The target was BH3262 protein from Halalkalibacterium halodurans.

Target sequence: MLNNTHKLGLLKDLLQGQDADQYMTLDQARQIDELTLAMMNDPNLSADVQATLESIQSKLEHNTSPFLASDVEQWLSELDHQ

Starting antibody Fv, numbered sequentially along each chain: VH: EVQLVESGGGLVKPGGSLKLSCTASGFTFSNNRMSWVRQTPEKRLEWVAFISPGGSEKYYPDTVKGRFTISRDNAENTLYLQMSSLKSEDTAIYYCARSQNLSFDYWGLGTTLTVSS VL: DIQMTQSPSSLSASLGGRVTITCKASQDISGFLAWYQHKPGKGPRLLIHYADTLQPGIPSRFSGSGSGRDYSFSISNLEPEDVATYYCLQKAKGKSFGAGTKLELK

Backbone model:
């Protein structure tokens, strides 16, 4: 099992790899969904990280188009503030 | 074992209101995205509401937006659907569903709403 | 909105046989598709997600395939418990279901 620091690094890499000109691939969407769910199960997760993960999950749940660059910027800033 | 149990269905006149409930057990409810999905008398399935784990993000299709409100009480492991301005086309079996893997992996047995004069 | 055209609306097949159900999307959904089984008096049961990935606990005689706009679902070695209505769900943009296929045994 990956620890939360490794999972956080992988999530940031997946978000940074988004291409605004292409729909998200099935593998990208699956990885983000599974990873955010696994991170949410950590009882030591900070409230700020939890809120960021919920925002990512909600956007992904509703639309598999490329994430807006502004959303990605905000999420990465929130995750780095940890 | 994951269980989702809906309640609160009944017969309502057009223009009326009704609140559905769904109690959850067998998983950490507060960590999970939830939805309501309905089955019409014609046996069509329609997604009608989504809520994030913390309850801050909610989505609806245009067919119910402004009339339906999804909410949750994580302390009571309960999901709600407040429905108002009900129309005959809202007649359906309403299912509580958990979202995982970008799909609905567990569903309840449903509760029936009938909107009729 | 993405419309899902599911075919056939009903079919009848023999025990031990094989059936195939199709869903065609009004636009490319890139594999963001699930298949469900629904029996009266129960909630729908997720069989396949991501077009071809079996949900844990689902027998391998259920299978899915497809890409782009065109998707197929098959049941091999039909058993009595497979009598149900089957639905596809697209999840690429919003969520929309096919109209369903009612499966009966001869």
């Amino acid at each position: 099992m990956l620890n939360n620091t490794h999972k956080l690094g992988l999530l940031k890499d997946l978000l940074q790899g988004q291409d605004a000109d292409q729909y998200m691939t099935l593998d990208q969407a699956r990885q983000i969904d599974e990873l955010t769910l696994a991170m949410m199960n950590d009882p030591n997760l900070s409230a700020d990280v939890q809120a960021t993960l919920e925002s990512i999950q909600s956007k992904l749940e509703h639309n598999t188009s490329p994430f807006l660059a502004s959303d990605v910027e905000q999420w990465l800033s929130e995750l780095d503030h940890q | 074992e994951v269980q989702l149990v809906e309640s609160g269905g009944g017969l309502v006149k057009p223009g009326g209101s009704l609140k559905l409930s769904c109690t959850a057990s067998g998983f950490t409810f507060s960590n999970n995205r939830m939805s309501w999905v309905r089955q019409t008398p014609e046996k069509r399935l329609e997604w009608v509401a989504f809520i994030s784990p913390g309850g801050s993000e909610k989505y609806y299709p245009d067919t119910v937006k402004g009339r339906f409100t999804i909410s949750r009480d994580n302390a009571e492991n309960t999901l709600y659907l407040q429905m108002s301005s009900l129309k005959s086309e809202d007649t359906a079996i309403y299912y509580c569903a958990r979202s995982q893997n970008l799909s609905f992996d567990y569903w309840g047995l449903g509760t029936t709403l009938t909107v009729s004069s | 909105d993405i419309q899902m055209t599911q075919s056939p609306s009903s079919l009848s097949a023999s025990l031990g046989g094989r059936v195939t159900i199709t869903c065609k999307a009004s636009q490319d959904i890139s594999g963001f598709l699930a298949w469900y089984q629904h029996k009266p008096g129960k909630g729908p049961r997720l069989l396949i997600h991501y077009a071809d990935t079996l949900q844990p606990g689902i027998p391998s005689r259920f299978s899915g395939s497809g890409s782009g706009r065109d998707y197929s679902f098959s049941i091999s070695n039909l058993e009595p418990e497979d009598v149900a209505t089957y639905y596809c769900l697209q999840k690429a943009k919003g969520k929309s279901f096919g109209a369903g296929t009612k499966l009966e045994l001869k």

All structures and binding outcomes here were computed predictions, and none came from an assay.

Round 1 tested VH F50L + VL S30P, which the model said left the interface about as strong as before. In CDR-H2, VH Phe50 had packed against target Ser58 and Glu61, whereas the smaller leucine met Glu61 and His62. VL residue 30 only grazed target Leu26 as serine or proline. VH Arg33 gained a hydrogen bond to target Gln57, but CDR-H3 lost contacts with target Leu37 and Asp33. The starting sequence remained the working design.

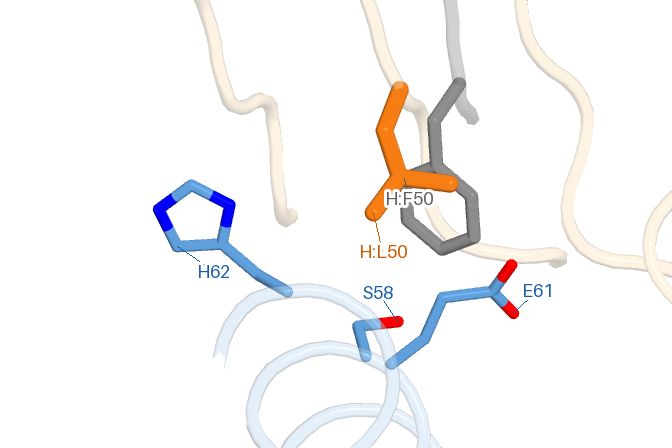
VH F50L beside target Ser58, Glu61 and His62, with the old side chain gray, the new one orange and target residues blue. Only one of the repeated predictions is pictured each time, with dashes for its possible hydrogen bonds; the text counts only contacts that most of the models share.

Round 2 tried VL G31F, and compared with the working design it showed a predicted loss of affinity. This CDR-L1 glycine had scarcely reached target Leu26, and phenylalanine packed against it. The added hydrophobic contact did not explain the loss, though the loop may have depended on glycine's flexibility. The substitution was dropped.

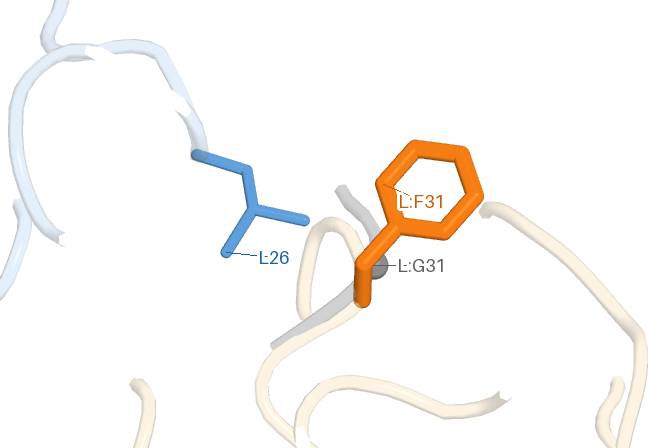
VL G31F beside target Leu26.

Round 3 made VH F50L alone, and predicted binding moved downward. Leucine again traded target Ser58 for His62, while VH Gln100 lost its packing on target Leu37 and VH Asn101 its backbone hydrogen bond to target Asp33. The broad aromatic ring probably fitted this helix face better. VL S30P had apparently offset the cost in round 1, although its contacts did not show how. VH Phe50 stayed.

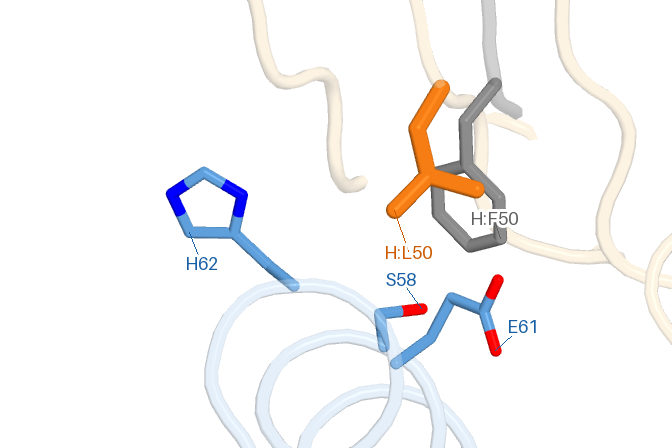
VH F50L beside target Ser58, Glu61 and His62.

In round 4, the model said VH G54K + VL Y50L left interface strength essentially unchanged. VH Lys54 preserved glycine's backbone hydrogen bond to target Glu54 and added packing on Gln50 and Glu54. In CDR-L2, VL Leu50 covered target Leu26 and Arg30 as tyrosine had, suggesting that a nonaromatic side chain could serve there. Neither substitution was kept.

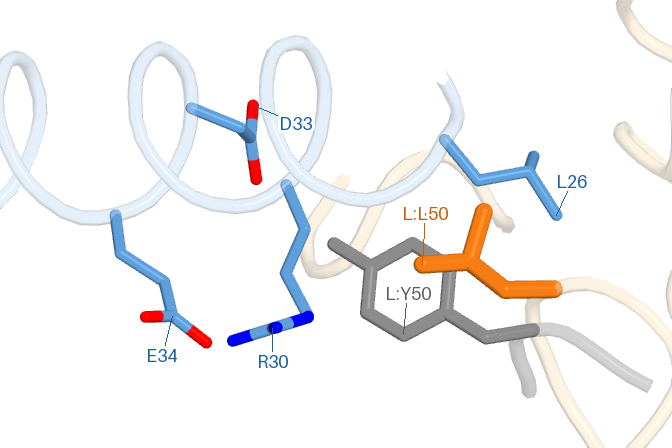
VL Y50L with target Leu26, Arg30, Asp33 and Glu34.

Round 5 introduced VH S52N + VL A92P, with a large predicted loss of affinity against the working design. VH residue 52 stayed at the fringe of target Glu54 and Ser58. In CDR-L3, VL Ala92 had hydrogen-bonded through its backbone to target Thr64, but proline merely packed there, and the backbone bond from VL Gly94 to target His62 also vanished. Proline lacks an amide hydrogen and restricts the backbone, making it the likelier cause, though it was not tested alone. The pair was discarded.

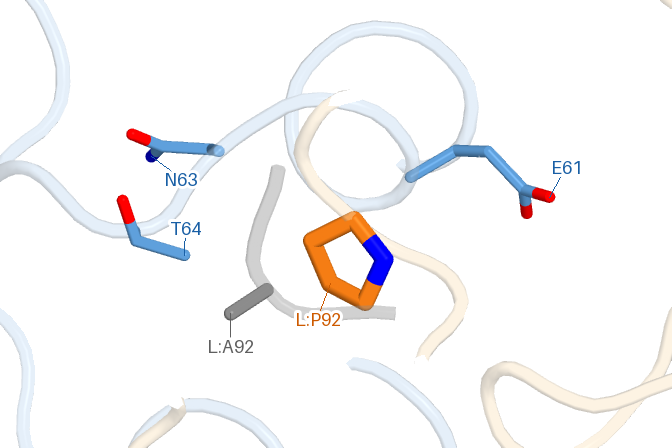
VL A92P with target Glu61, Asn63 and Thr64, the old binder laid onto the new pose.

With VH F50N + VL Y50F in round 6, predicted binding fell steeply. The model could not place the binder reliably, so new contacts could not be read. A small polar asparagine replaced the VH ring lying on target Ser58 and Glu61, while the VL ring over target Leu26 and Arg30 lost its hydroxyl. Earlier rounds pointed toward the VH substitution, without proving it responsible. Both were set aside.

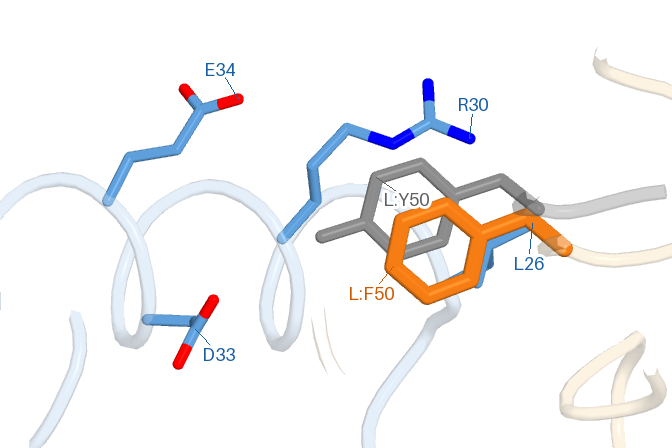
VL Y50F with target Leu26, Arg30, Asp33 and Glu34.

In round 7, the model said VH N31S + VH Y59V strengthened the interface. In CDR-H1, VH Ser31 kept asparagine's hydrogen bond to the backbone of target Met40, added one to Asn41 and packed against both residues. VH Val59 retained tyrosine's contact with target His62 but gave up Ser58. Meanwhile VH Ser52, Ser56 and Glu57 gained contacts with target Glu54. The smaller side chains may have let the loops settle closer, though their contributions could not be separated. This became the working design.

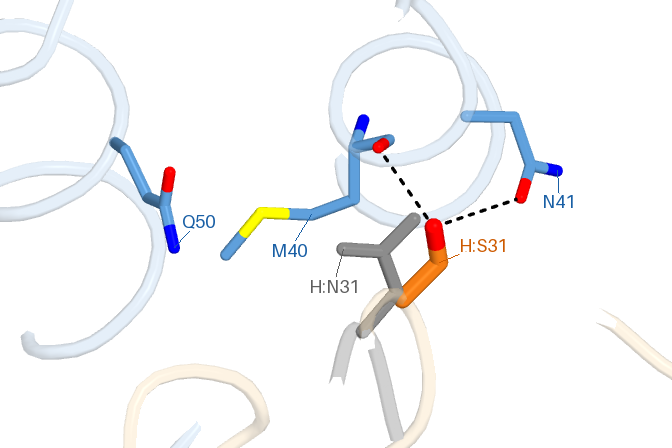
VH N31S with target Met40, Asn41 and Gln50.

Round 8 paired VH E57D + VL G31I and showed a large drop in predicted affinity relative to the new working design. No dependable pose emerged. VH Glu57 had lain along target Glu54, Ser55 and Ser58, and aspartate offered the same charge with less reach. Isoleucine again put bulk in place of VL Gly31, near target Leu26. Either could have hurt, and neither was retained.

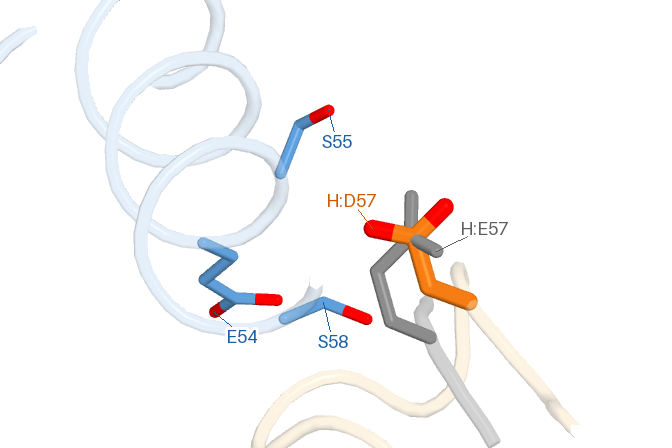
VH E57D with target Glu54, Ser55 and Ser58.

After VH N32D in round 9, predicted binding moved neither up nor down. Asparagine and the similarly shaped aspartate both only brushed target Leu37, which probably explained the tolerance. Nearby, VH Arg33 gained packing on target Glu61, while VH Ser99 lost its hydrogen bond to that residue and VH Ser31 lost some packing. The working design stood.

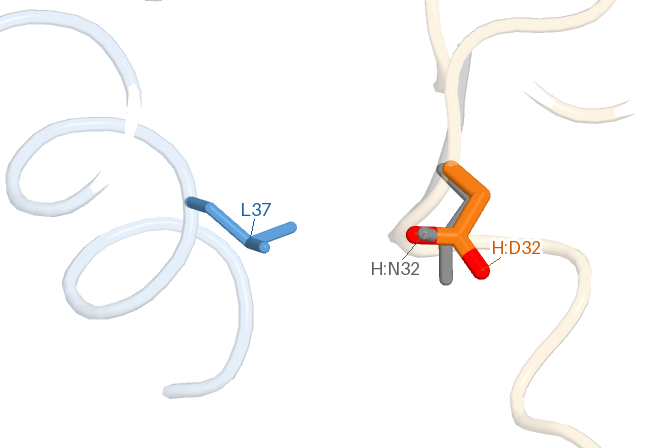
VH N32D beside target Leu37.

In round 10, the model said VH S31D + VH L102I greatly weakened the interface, and it found no convincing pose. Aspartate put a charge where serine had fitted against target Met40 and Asn41. Isoleucine brought branching nearer the CDR-H3 backbone, where leucine had packed on target Asp33 and Leu60. Either change might have spoiled a close fit, and the pair was rejected.

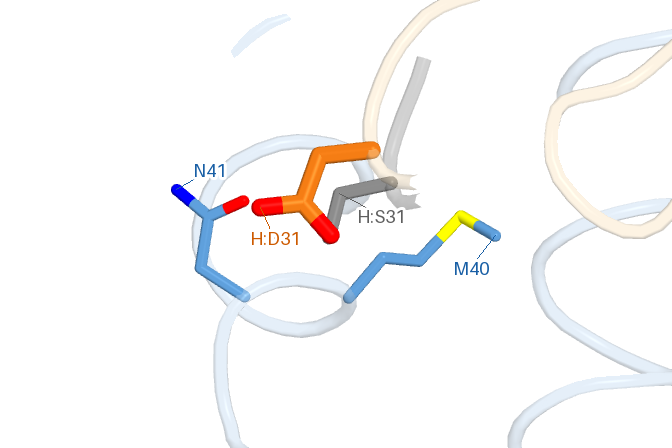
VH S31D with target Met40 and Asn41.

Round 11 tested VH N32Y + VH R33E, which showed far lower predicted affinity than the working design. The binder's placement became uncertain. VH Arg33 had formed salt bridges with target Asp33 and Glu61 and packed on Gln57, so glutamate would have faced like charges. Repulsion was a plausible cause, although the bulky tyrosine near target Leu37 could have contributed. Neither was carried forward.

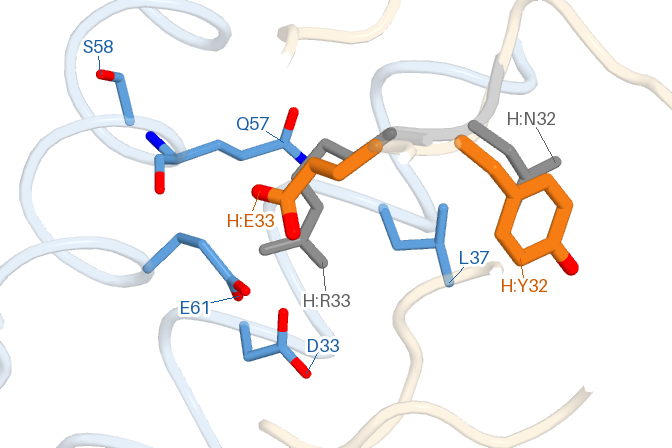
VH N32Y + VH R33E with target Asp33, Leu37, Gln57, Ser58 and Glu61.

With VH P53K + VL F32V in round 12, predicted binding dropped sharply, again without a trustworthy pose. VH Pro53 had rested on target Met40 and Glu54, and VL Phe32 had spanned target Leu26, Ala29 and Thr64. A flexible, charged lysine and a short valine were probably poor replacements for these rings, but their effects could not be told apart. Both rings stayed.

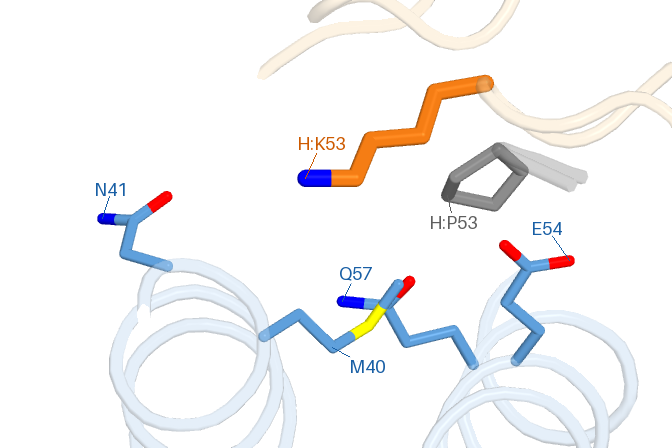
VH P53K with target Met40, Asn41, Glu54 and Gln57.

In round 13, the model said VH S99N strengthened the interface. This CDR-H3 serine had hydrogen-bonded to target Glu61, and the larger asparagine kept that bond while also packing against the glutamate. The fuller fit apparently outweighed what VH Ser31 lost, including its hydrogen bond to the backbone of target Met40. VH Asn99 joined the working design.

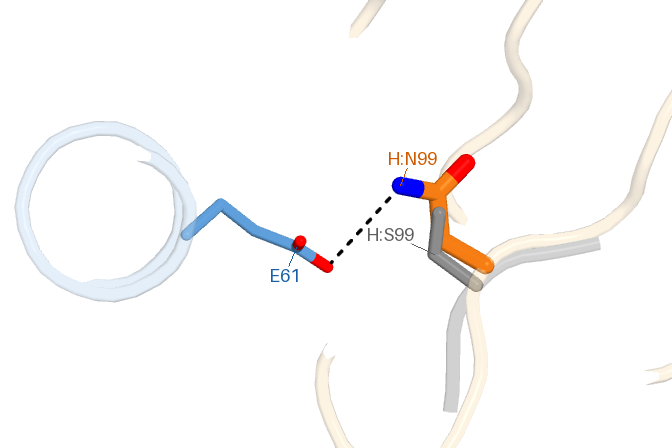
VH S99N beside target Glu61.

Round 14 combined VH Q100R + VL K91A and showed a predicted gain in affinity over the working design. VH Gln100 had by then only skimmed target Leu37, whereas arginine packed against it, plausibly through its long aliphatic stem. VL residue 91 made little contact with target Glu61 and Thr64 as either lysine or alanine. Neither substitution could be credited alone, and both were carried forward.

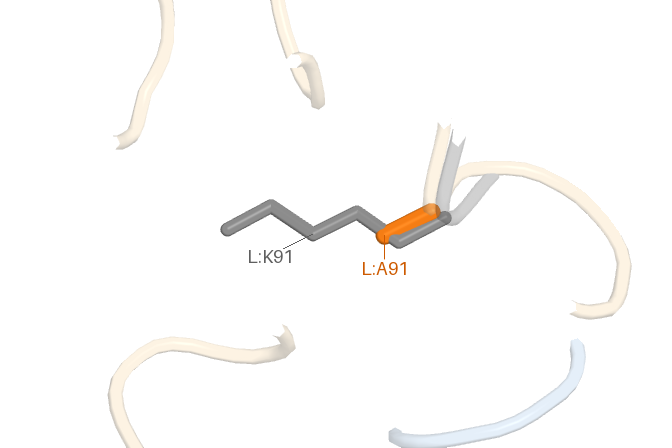
VL K91A, with no target residue close enough to be drawn.

After VH R33Y in round 15, predicted binding moved far downward. Tyrosine still packed on target Gln57 but could not replace arginine's salt bridges to Asp33 and Glu61, and VH Asn99 lost its packing on target Glu61. This single substitution suggested that bulk was no replacement for positive charge between those carboxylates. VH Arg33 was retained.

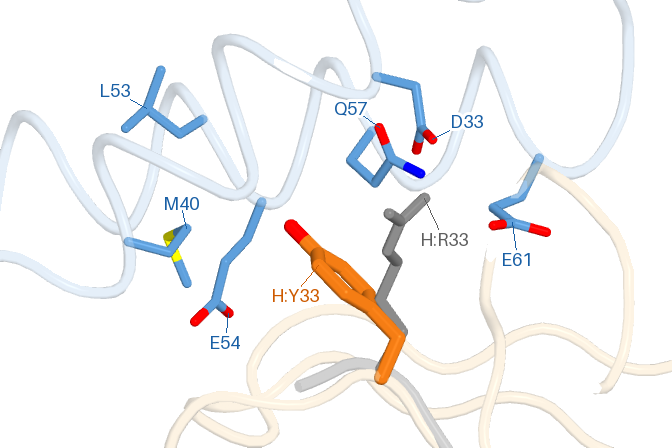
VH R33Y with target Asp33, Met40, Leu53, Glu54, Gln57 and Glu61.

In round 16, the model said VH N32G + VH N99K weakened the interface severely. VH Gly32 lost the slight contact with target Leu37, and VH Lys99 exchanged asparagine's hydrogen bond to target Glu61 for a salt bridge. However, VH Phe50 lost packing on target His62, as did VH Leu102 on target Glu61. Lysine may have crowded the site, or glycine may have loosened CDR-H1. The pair was dropped.

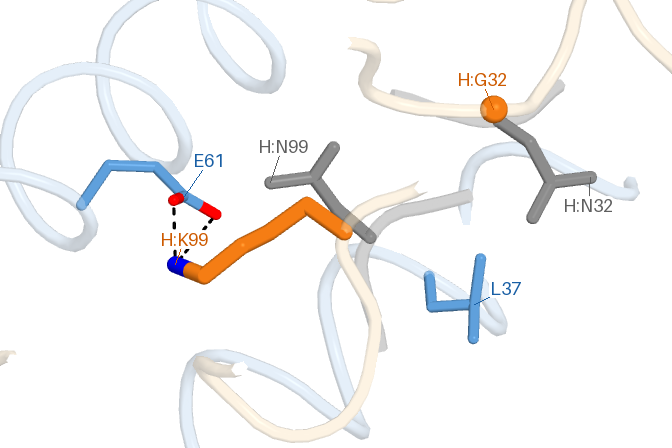
VH N32G + VH N99K with target Leu37 and Glu61.

Round 17 tried VH S31G + VH R33K, with no clear change in predicted affinity from the working design. VH Gly31 lost serine's packing on target Met40 but hydrogen-bonded to Asn41 through its backbone. VH Lys33 reproduced arginine's salt bridges to target Asp33 and Glu61 and its packing on Gln57, supporting the idea that charge mattered most there. The working design was unchanged.

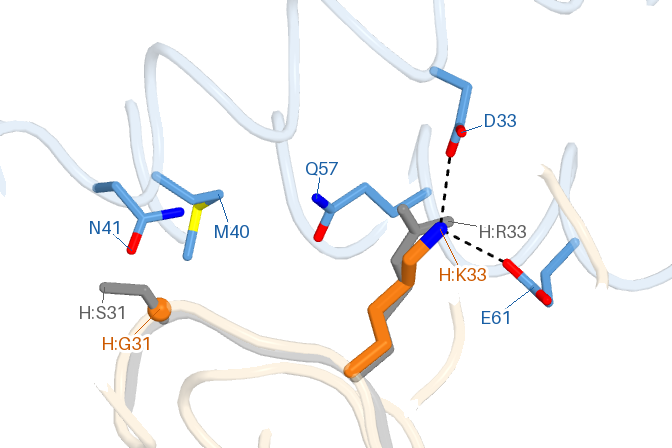
VH S31G + VH R33K with target Asp33, Met40, Asn41, Gln57 and Glu61.

The best design overall came from round 14 and carried VH N31S + VH Y59V + VH S99N + VH Q100R + VL K91A. It had a confidently modelled interface and was predicted to bind far better than the starting antibody.

Final sequence: VH: EVQLVESGGGLVKPGGSLKLSCTASGFTFSSNRMSWVRQTPEKRLEWVAFISPGGSEKVYPDTVKGRFTISRDNAENTLYLQMSSLKSEDTAIYYCARNRNLSFDYWGLGTTLTVSS VL: DIQMTQSPSSLSASLGGRVTITCKASQDISGFLAWYQHKPGKGPRLLIHYADTLQPGIPSRFSGSGSGRDYSFSISNLEPEDVATYYCLQAAKGKSFGAGTKLELK

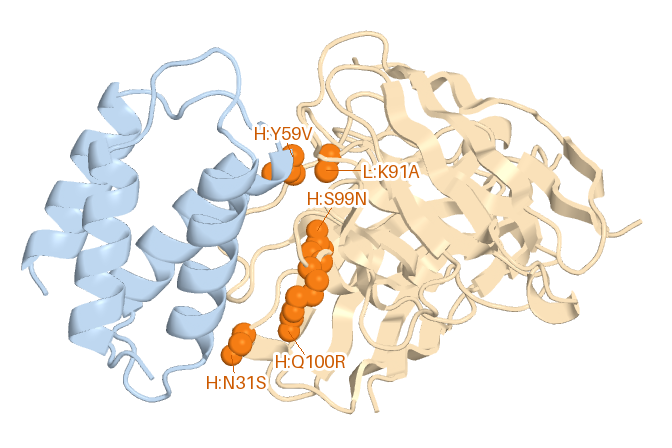
The whole final complex, with the target pale blue, the binder pale orange and side chains that differ from the start as orange spheres.

Against this target, the predictions favored a positive side chain at VH 33, bridging target Asp33 and Glu61, and a neutral hydrogen-bonding asparagine at VH 99, also on Glu61. They favored phenylalanine at VH 50 against target Ser58, Glu61 and His62, and a CDR-L3 backbone free to hydrogen-bond with His62 and Thr64. With support only from paired substitutions, they also favored a small residue at VH 31 near target Asn41, valine at VH 59 on His62, arginine at VH 100 over Leu37 and alanine at VL 91. The best design kept packing from VH Pro53, Glu57 and Leu102 and from VL Phe32 and Tyr50. The changes to avoid, by these predictions, were removing the positive charge at VH 33, shrinking VH Phe50, adding bulk at VL Gly31 and, less certainly, placing proline at VL 92.